# Interface mutations in a minibinder against a sigma factor-like DNA-binding protein

The starting design was an 85-residue helical minibinder, modelled with its first and fifth helices against a sigma factor-like helix-turn-helix DNA-binding protein from Bacillaceae. All structures and binding outcomes described here were computed, and none was measured.

Target sequence: MNYENKMTRDDAIFYLDMIGSSRSPNQKHKIGELKPYYKILGERNSDDFRRFIRIYTEMKHLLTDKEQFILNEIYGVNKEREKLKTIGKMLNVGPERIRQIGTKAEYKIARIISEKLKDSTIENC

Starting design: GPMSENEKALYEHVAFQFDLDAKSLTVDEFRSLMRKFLAENPEVAAAAGSSSAGEDTDKVFKIVLTNEKLQEKFLTTVGEWLDKQ

The two are predicted to dock like this:
């Protein structure tokens, strides 16, 4: 997939902010607060939800197939989001394993984006 | 009994993380898991100065709520328990 060069700096920062990453230049998320995306996952028609899903979709090629499946289900890409327990049943594992995989996948994207932002390798359009 | 501010915040955070309702994790079960967590991580109780009820108990929840590594460890404790239910 050849979408990695389409992400703007603002889009990268938006995603980092939405997952509450300490790697965001804004660093608006305080530890103990819910990640901002929790508010928009139930608001599928909102501009923020559509932007979040678009940005994630542009970056999901950085993930393994299993990681993509899990985050697609957690975020509700092209369908209503699923509960961790339900996703676990699909993969024959418990909800904690699903939570950990999703969290690690988000950290992977955050690390890669953060390194690209420092190196100025993300193209600004 | 009634929840303190930080206990309620952590309980709600856990419920959100696992997509739970009140039937999936009761307050009594949550408190039991926190006691298990503290037994396994005695440095947390020591950091709170906790040996009494009330405000000292709430400090334990605040420490877990505001420390990323401890929060993740507590979520793992809850999640492993949920996996066994």
């Amino acid at each position: 997939m050849n979408y990695e060069n389409k992400m703007t700096r603002d889009d990268a920062i938006f995603y980092l902010d939405m997952i509450g990453s300490s790697r965001s230049p804004n660093q608006k998320h305080k530890i103990g607060e819910l990640k901002p995306y929790y508010k928009i996952l139930g608001e599928r028609n909102s501009d923020d939800f559509r932007r979040f899903i678009r940005i994630y979709t542009e970056m999901k090629h950085l993930l393994t197939d299993k990681e993509q499946f899990i985050l697609n289900e957690i975020y509700g890409v092209n369908k209503e989001r699923e509960k961790l327990k339900t996703i676990g049943k699909m993969l024959n594992v418990g909800p904690e394993r699903i939570r950990q995989i999703g969290t690690k996948a988000e950290y992977k994207i955050a690390r890669i984006i953060s390194e690209k932002l420092k190196d100025s390798t993300i193209e600004n359009c | 009994g009634p929840m303190s501010e930080n206990e309620k915040a952590l309980y709600e955070h856990v419920a959100f993380q696992f997509d739970l309702d009140a039937k999936s994790l009761t307050v009594d079960e949550f408190r039991s898991l926190m006691r298990k967590f503290l037994a396994e991580n005695p440095e947390v109780a020591a950091a709170a100065g906790s040996s009494s009820a009330g405000e000292d108990t709430d400090k334990v929840f605040k420490i877990v709520l505001t420390n990323e590594k401890l929060q993740e460890k507590f979520l793992t404790t809850v999640g492993e328990w949920l996996d066994k239910q």

On binder helix 1, H13 and F16 lay against target L34, F16 and Q17 met target Y38, and F18 rested on target E96 and R99. Binder D19, in the following loop, engaged target R81, K83 and L84, while L65 on helix 4 met target G32. Helix 5 ran along the target from Y107 to G94, making contact through binder E68, E72, L75, T76 and D83.

## Q17M/D19E

Binder Q17 hydrogen-bonded to target Y38, while D19 formed a salt bridge with target R81, lay against K83 and hydrogen-bonded to the L84 backbone. Relative to the starting design, Q17M/D19E weakened the predicted association.

M17 rested against target Y38 without the hydrogen bond, and E19 kept the aspartate's contacts. Either the lost bond or the longer, more flexible acid may have been responsible.

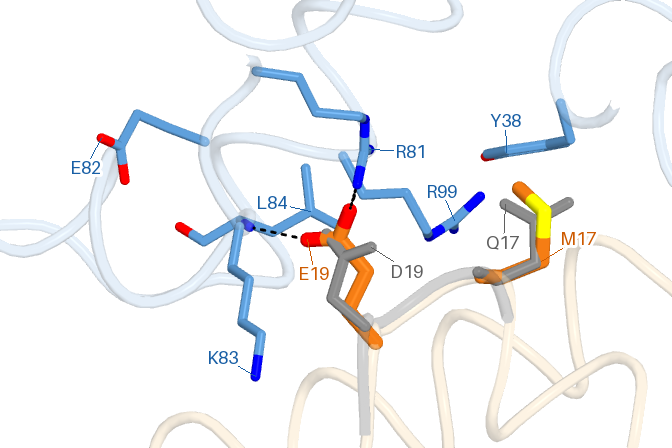
Q17M and D19E near target Y38, R81, K83 and L84, with old side chains in gray, new ones in orange and target residues in blue. In every panel, a dashed line is a polar contact in that particular model; a bond that most other predictions lack is treated as absent in the text.

## E72R/D83G

Binder E72 formed a salt bridge with target R99, close to the like charge of E96. Binder D83 contacted target G94 and E96 and hydrogen-bonded to the E96 backbone. As a result of E72R/D83G, predicted affinity was lost.

R72 found no lasting partner, G83 only grazed target P95, and binder L65 lost its backbone hydrogen bond to target G32. Any relief of charge repulsion was apparently outweighed by the polar contacts given up.

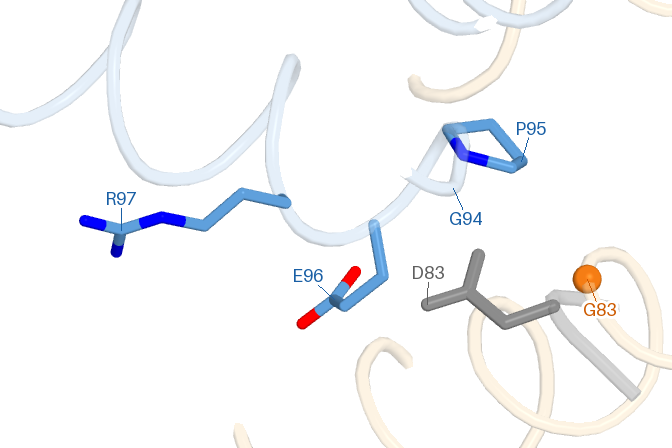
D83G beside target G94, P95 and E96.

## F18K/D19F

Binder F18 lay against target E96 and R99, and D19 held target R81 and the L84 backbone. In the modelled complex, the F18K/D19F variant bound far less favorably than the current lead, still the starting design.

The binder could not be placed reliably. A lysine near target R99 could be repelled, and phenylalanine cannot form a salt bridge, but the two effects were not separated.

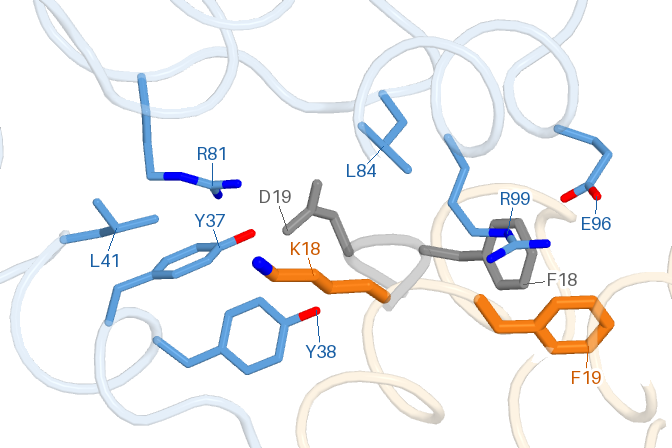
F18K and D19F laid onto the earlier design's pose, near target R81, L84, E96 and R99.

## F18Y/E68S

Binder F18 contacted target E96 and R99, and E68 hydrogen-bonded to target Y107. Per the model, F18Y/E68S probably lowered affinity.

Y18 kept the ring's contacts and added hydrogen bonds to both partners, whereas S68 made no persistent contact. Serine may have been too short to reach, although a cost of burying the tyrosine hydroxyl could not be excluded.

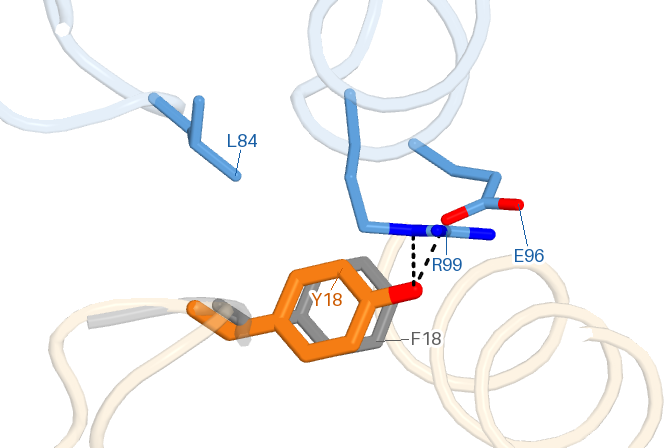
F18Y with target L84, E96 and R99.

## F16R/D19P

Binder F16 sat against target L34 and Y38, and D19 paired with target R81. Relative to the current lead, F16R/D19P weakened the computed association.

The binder moved to another site, where R16 made backbone hydrogen bonds with target R9 and D10 and contacted I13, and P19 met target K6 and R9. Removing both a hydrophobic contact and a salt bridge probably made the original site less attractive.

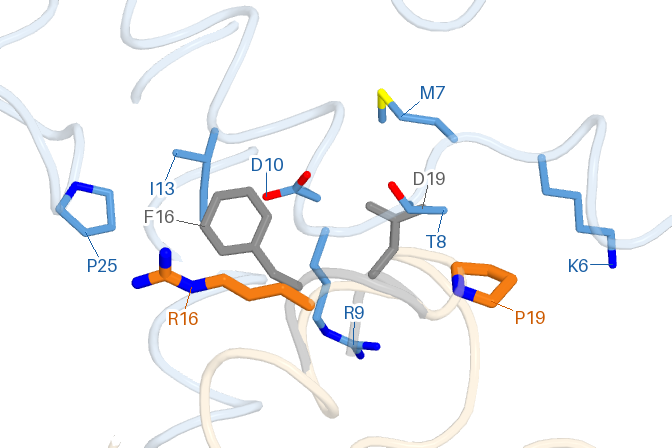
F16R and D19P near target K6, R9, D10 and I13, with the old binder laid onto the new pose.

## D19Q/G79K

Binder D19 engaged target R81, K83 and L84, while G79 only brushed target E96. As a result of D19Q/G79K, modelled affinity fell.

The binder adopted a different pose. Q19 lay against target R81 and hydrogen-bonded to its backbone, and K79 had no stable partner. The neutral amide could not keep the salt bridge, which plausibly contributed.

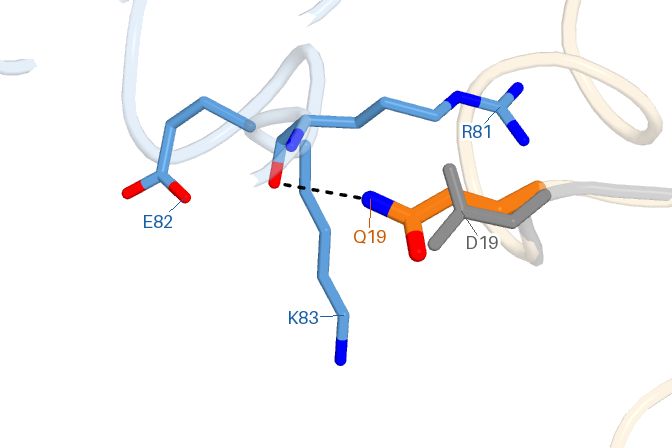
D19Q near target R81, E82 and K83, with the old binder laid onto the new pose.

## T76R/G79N

Binder T76 hydrogen-bonded to target E96, which G79 touched lightly. In the modelled complex, the T76R/G79N variant bound far less favorably than the current lead.

No dependable pose emerged. Although arginine might have complemented target E96, the larger side chains may have crowded a place where helix 5 passed close to the target.

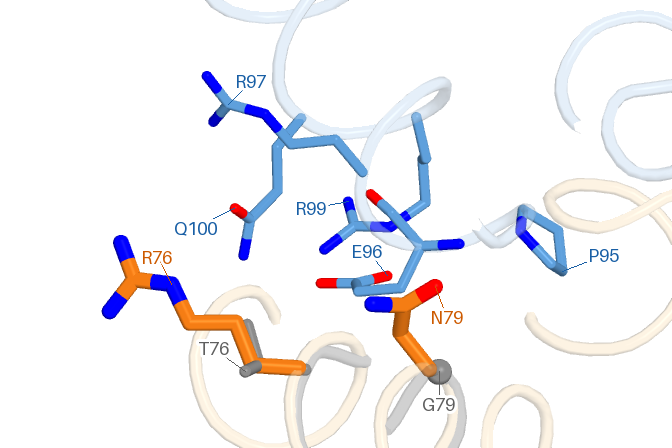
T76R and G79N laid onto the earlier design's pose, near target E96, R99 and Q100.

## L65A

Binder L65, on helix 4, lay against target G32, and their backbones shared a hydrogen bond. Per the model, L65A probably boosted affinity, and this design became the current lead.

A65 only skimmed target I31, and the binder shifted. Binder E68 gained hydrogen bonds to the side chain and backbone of target S22, and D83 settled against target P95. Binder F18, E72 and T76 drew away from target E96, which eased a like-charge pairing but cost a hydrogen bond. The smaller side chain probably helped indirectly, by letting the binder reseat.

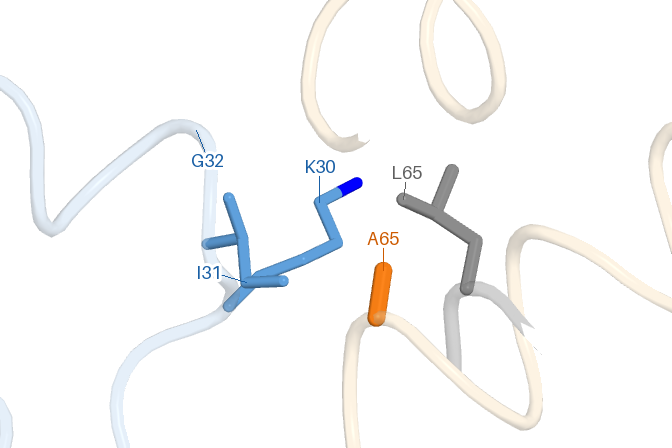
L65A beside target K30, I31 and G32.

## Q17M/Q71F

With L65A carried forward, binder Q17 only grazed target L84 and R99, and Q71 on helix 5 rested on target I31. Relative to the current lead, Q17M/Q71F greatly weakened the predicted association.

M17 contacted target Y38, but F71 found no steady partner. The pose shifted, bringing binder H13 to target G32 and E33 and breaking the bonds from binder E68 to target S22. Losing those bonds may explain part of the decline.

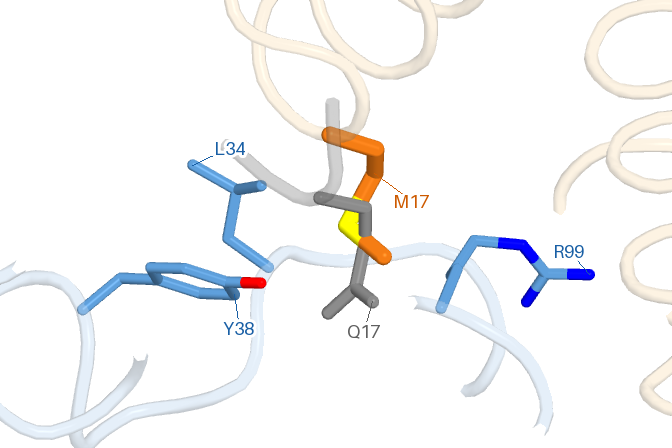
Q17M with target L34, Y38 and R99.

## E12D/D83G

Binder E12, on helix 1, had no regular contact with the target, and D83 lay against target P95. As a result of E12D/D83G, much predicted affinity was lost.

Neither new residue engaged the target, and binder D19 and E68 lost their hydrogen bonds to the backbones of target L84 and S22, respectively. Glycine and aspartate both favor helices less than the residues they replaced, so either could have loosened the interface.

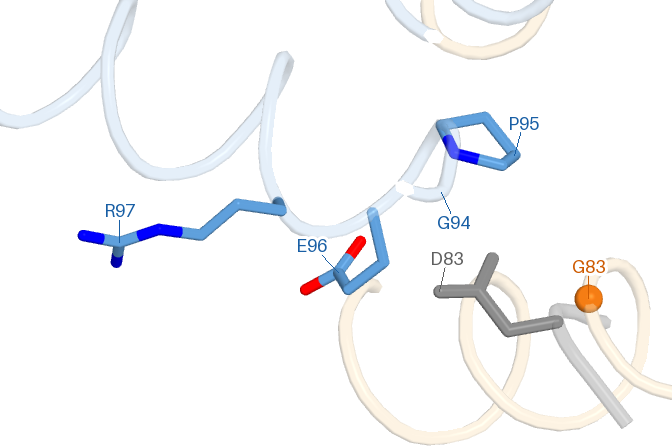
D83G near target G94, P95, E96 and R97.

## E80D

Binder E80, on helix 5, made only marginal contact with target E96. In the modelled complex, the E80D variant bound less favorably than the current lead.

Binder D80 and E72 both ended up close to target E96. Repulsion among these acids probably outweighed a new hydrogen bond from binder T76 to target R99.

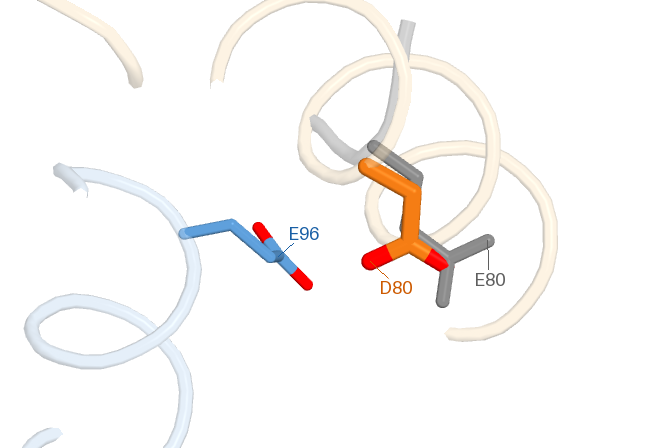
E80D beside target E96.

## Q71E/D83L

Binder Q71 contacted target I31, and D83 contacted target P95. Per the model, Q71E/D83L probably lowered affinity sharply.

The pose was too uncertain for contacts to explain the result. A new charge beside the nonpolar target I31 and the loss of the polar aspartate were both possible causes.

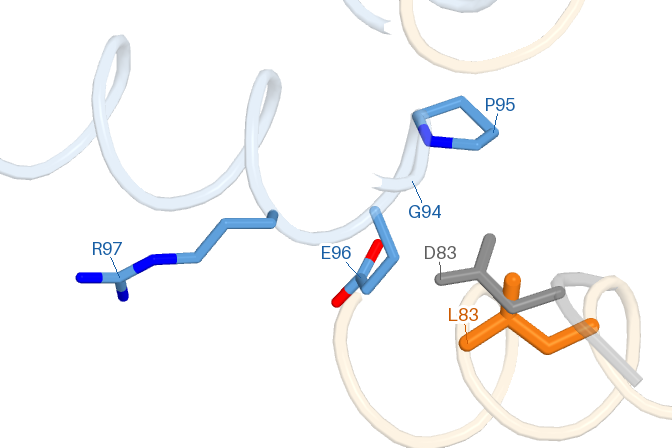
D83L with target G94, P95 and E96.

## H13F/Q17M

Binder H13 rested on target I31, while Q17 brushed target L84 and R99. Relative to the current lead, H13F/Q17M strengthened the predicted association, and both mutations were carried forward with L65A.

F13 nestled against target L34, K35 and Y38, and M17 lay along target R99. Binder F16, E68 and E72 gained contacts with target R81, S21 and T103, respectively, while binder D83 left target P95. A phenyl ring plausibly suited the nonpolar surface formed by leucine, tyrosine and the lysine's carbon chain. Q17M had appeared in two designs predicted to be weaker, which pointed toward H13F, but neither mutation was tested alone.

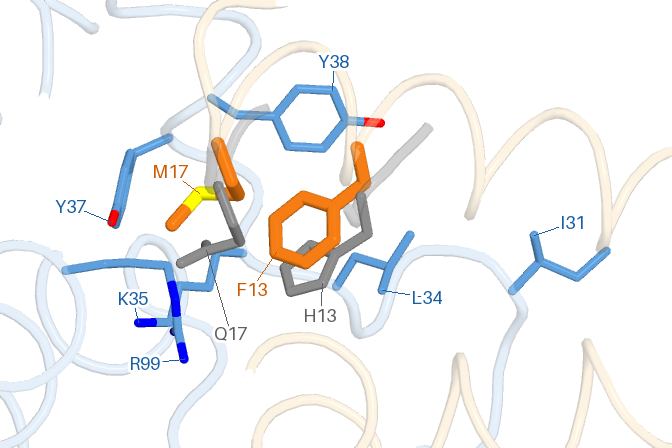
H13F and Q17M among target I31, L34, K35, Y38 and R99.

## E68D/Q71W

Binder E68 contacted target S21 and Y107 and hydrogen-bonded to the side chain and backbone of S22. Binder Q71 lightly touched target L34 and K35. As a result of E68D/Q71W, computed affinity dropped steeply.

D68 kept only the bond to the target S22 side chain, W71 lay against target I31 and K35, and binder E72 lost target T103. The shorter acid probably lacked reach, and the bulky indole may also have displaced helix 5.

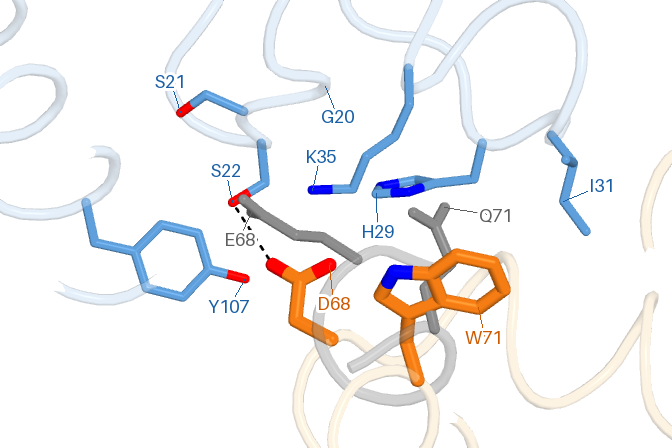
E68D and Q71W near target S21, S22, I31, K35 and Y107.

## F16M/Q71E

Binder F16 sat against target Y38, L41 and R81, and Q71 grazed target L34 and K35. In the modelled complex, the F16M/Q71E variant bound far less favorably than the current lead.

M16 contacted target L34 instead, and E71 hydrogen-bonded to the target G32 backbone. As the binder shifted, F13 exchanged target K35 and Y38 for G32 and E33, and M17 left target R99. Either mutation could have drawn helix 1 out of its seat.

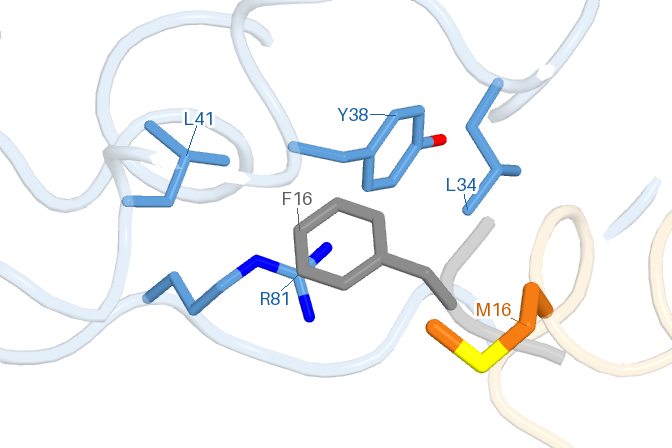
F16M with target L34, Y38, L41 and R81.

## F13V/F16M

Binder F13 covered target L34, K35 and Y38, and F16 covered target Y38, L41 and R81. Per the model, F13V/F16M probably lowered affinity.

V13 reached only target L34, and M16 met target Y38 and K39. Binder M17 picked up target K35 and Y38, while binder E68 lost target S21. The aliphatic side chains seemed to replace the two rings only in part.

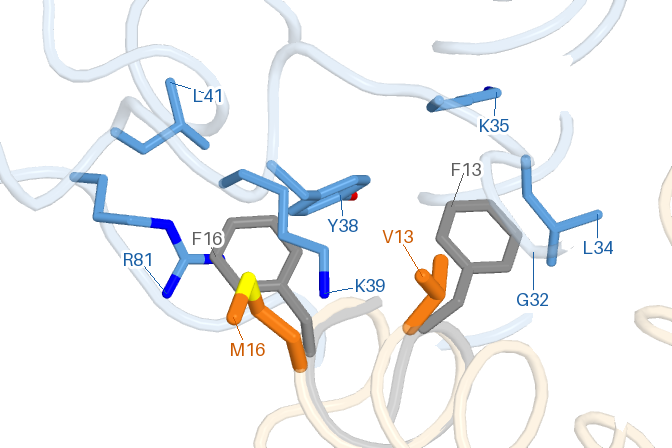
F13V and F16M near target L34, K35, Y38, K39 and L41.

## F13H/A65L

Binder F13 lay against target L34, K35 and Y38, and A65 skimmed target I31, E33 and L34. Relative to the current lead, F13H/A65L, which restored two starting residues, greatly weakened the predicted association.

H13 scarcely reached target L34 and K35, L65 returned to target G32, and binder E68 lost target S21. Only Q17M now distinguished this design from the start, suggesting that methionine alone did not account for the earlier gains.

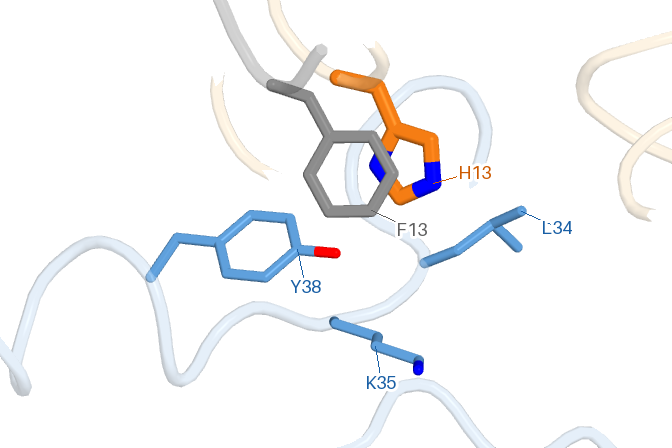
F13H beside target L34, K35 and Y38.

## H13F/Q17M/L65A

The best design overall carried H13F/Q17M/L65A. It was predicted to bind far more favorably than the starting design, and its interface was modelled with confidence.

Final design: GPMSENEKALYEFVAFMFDLDAKSLTVDEFRSLMRKFLAENPEVAAAAGSSSAGEDTDKVFKIVATNEKLQEKFLTTVGEWLDKQ

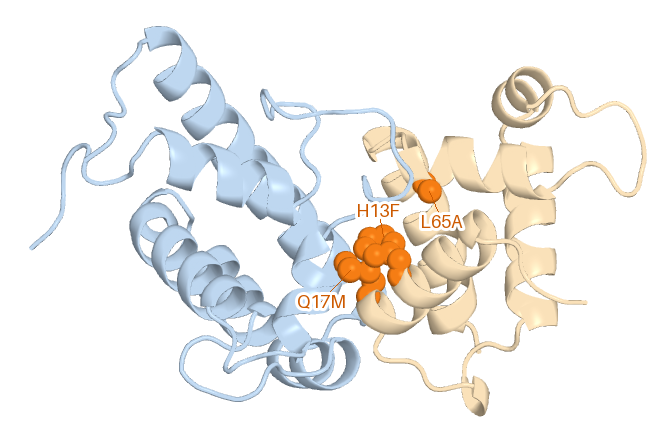
The whole final complex, with the target in pale blue, the binder in pale orange and the H13F, Q17M and L65A side chains as orange spheres.

On binder helix 1, the predictions favored phenylalanines at 13 and 16 over the target surface around L34, Y38 and L41, with nonpolar M17 and F18 along target R99. They favored aspartate at binder position 19, pairing with target R81 and the L84 backbone, and a small residue at 65. On helix 5, they favored a glutamate at 68 long enough to reach target S21, S22 and Y107, binder E72 and L75 against target R99, and binder D83 at the target E96 backbone.

The predictions disfavored shortening the acid at binder position 80, which brought like charges together at target E96. Every design that replaced binder F16, D19, E68, Q71 or D83, or enlarged G79, was also predicted to be weaker. Those mutations always came in pairs, so the preferences drawn from them were less certain than those at positions 65 and 80.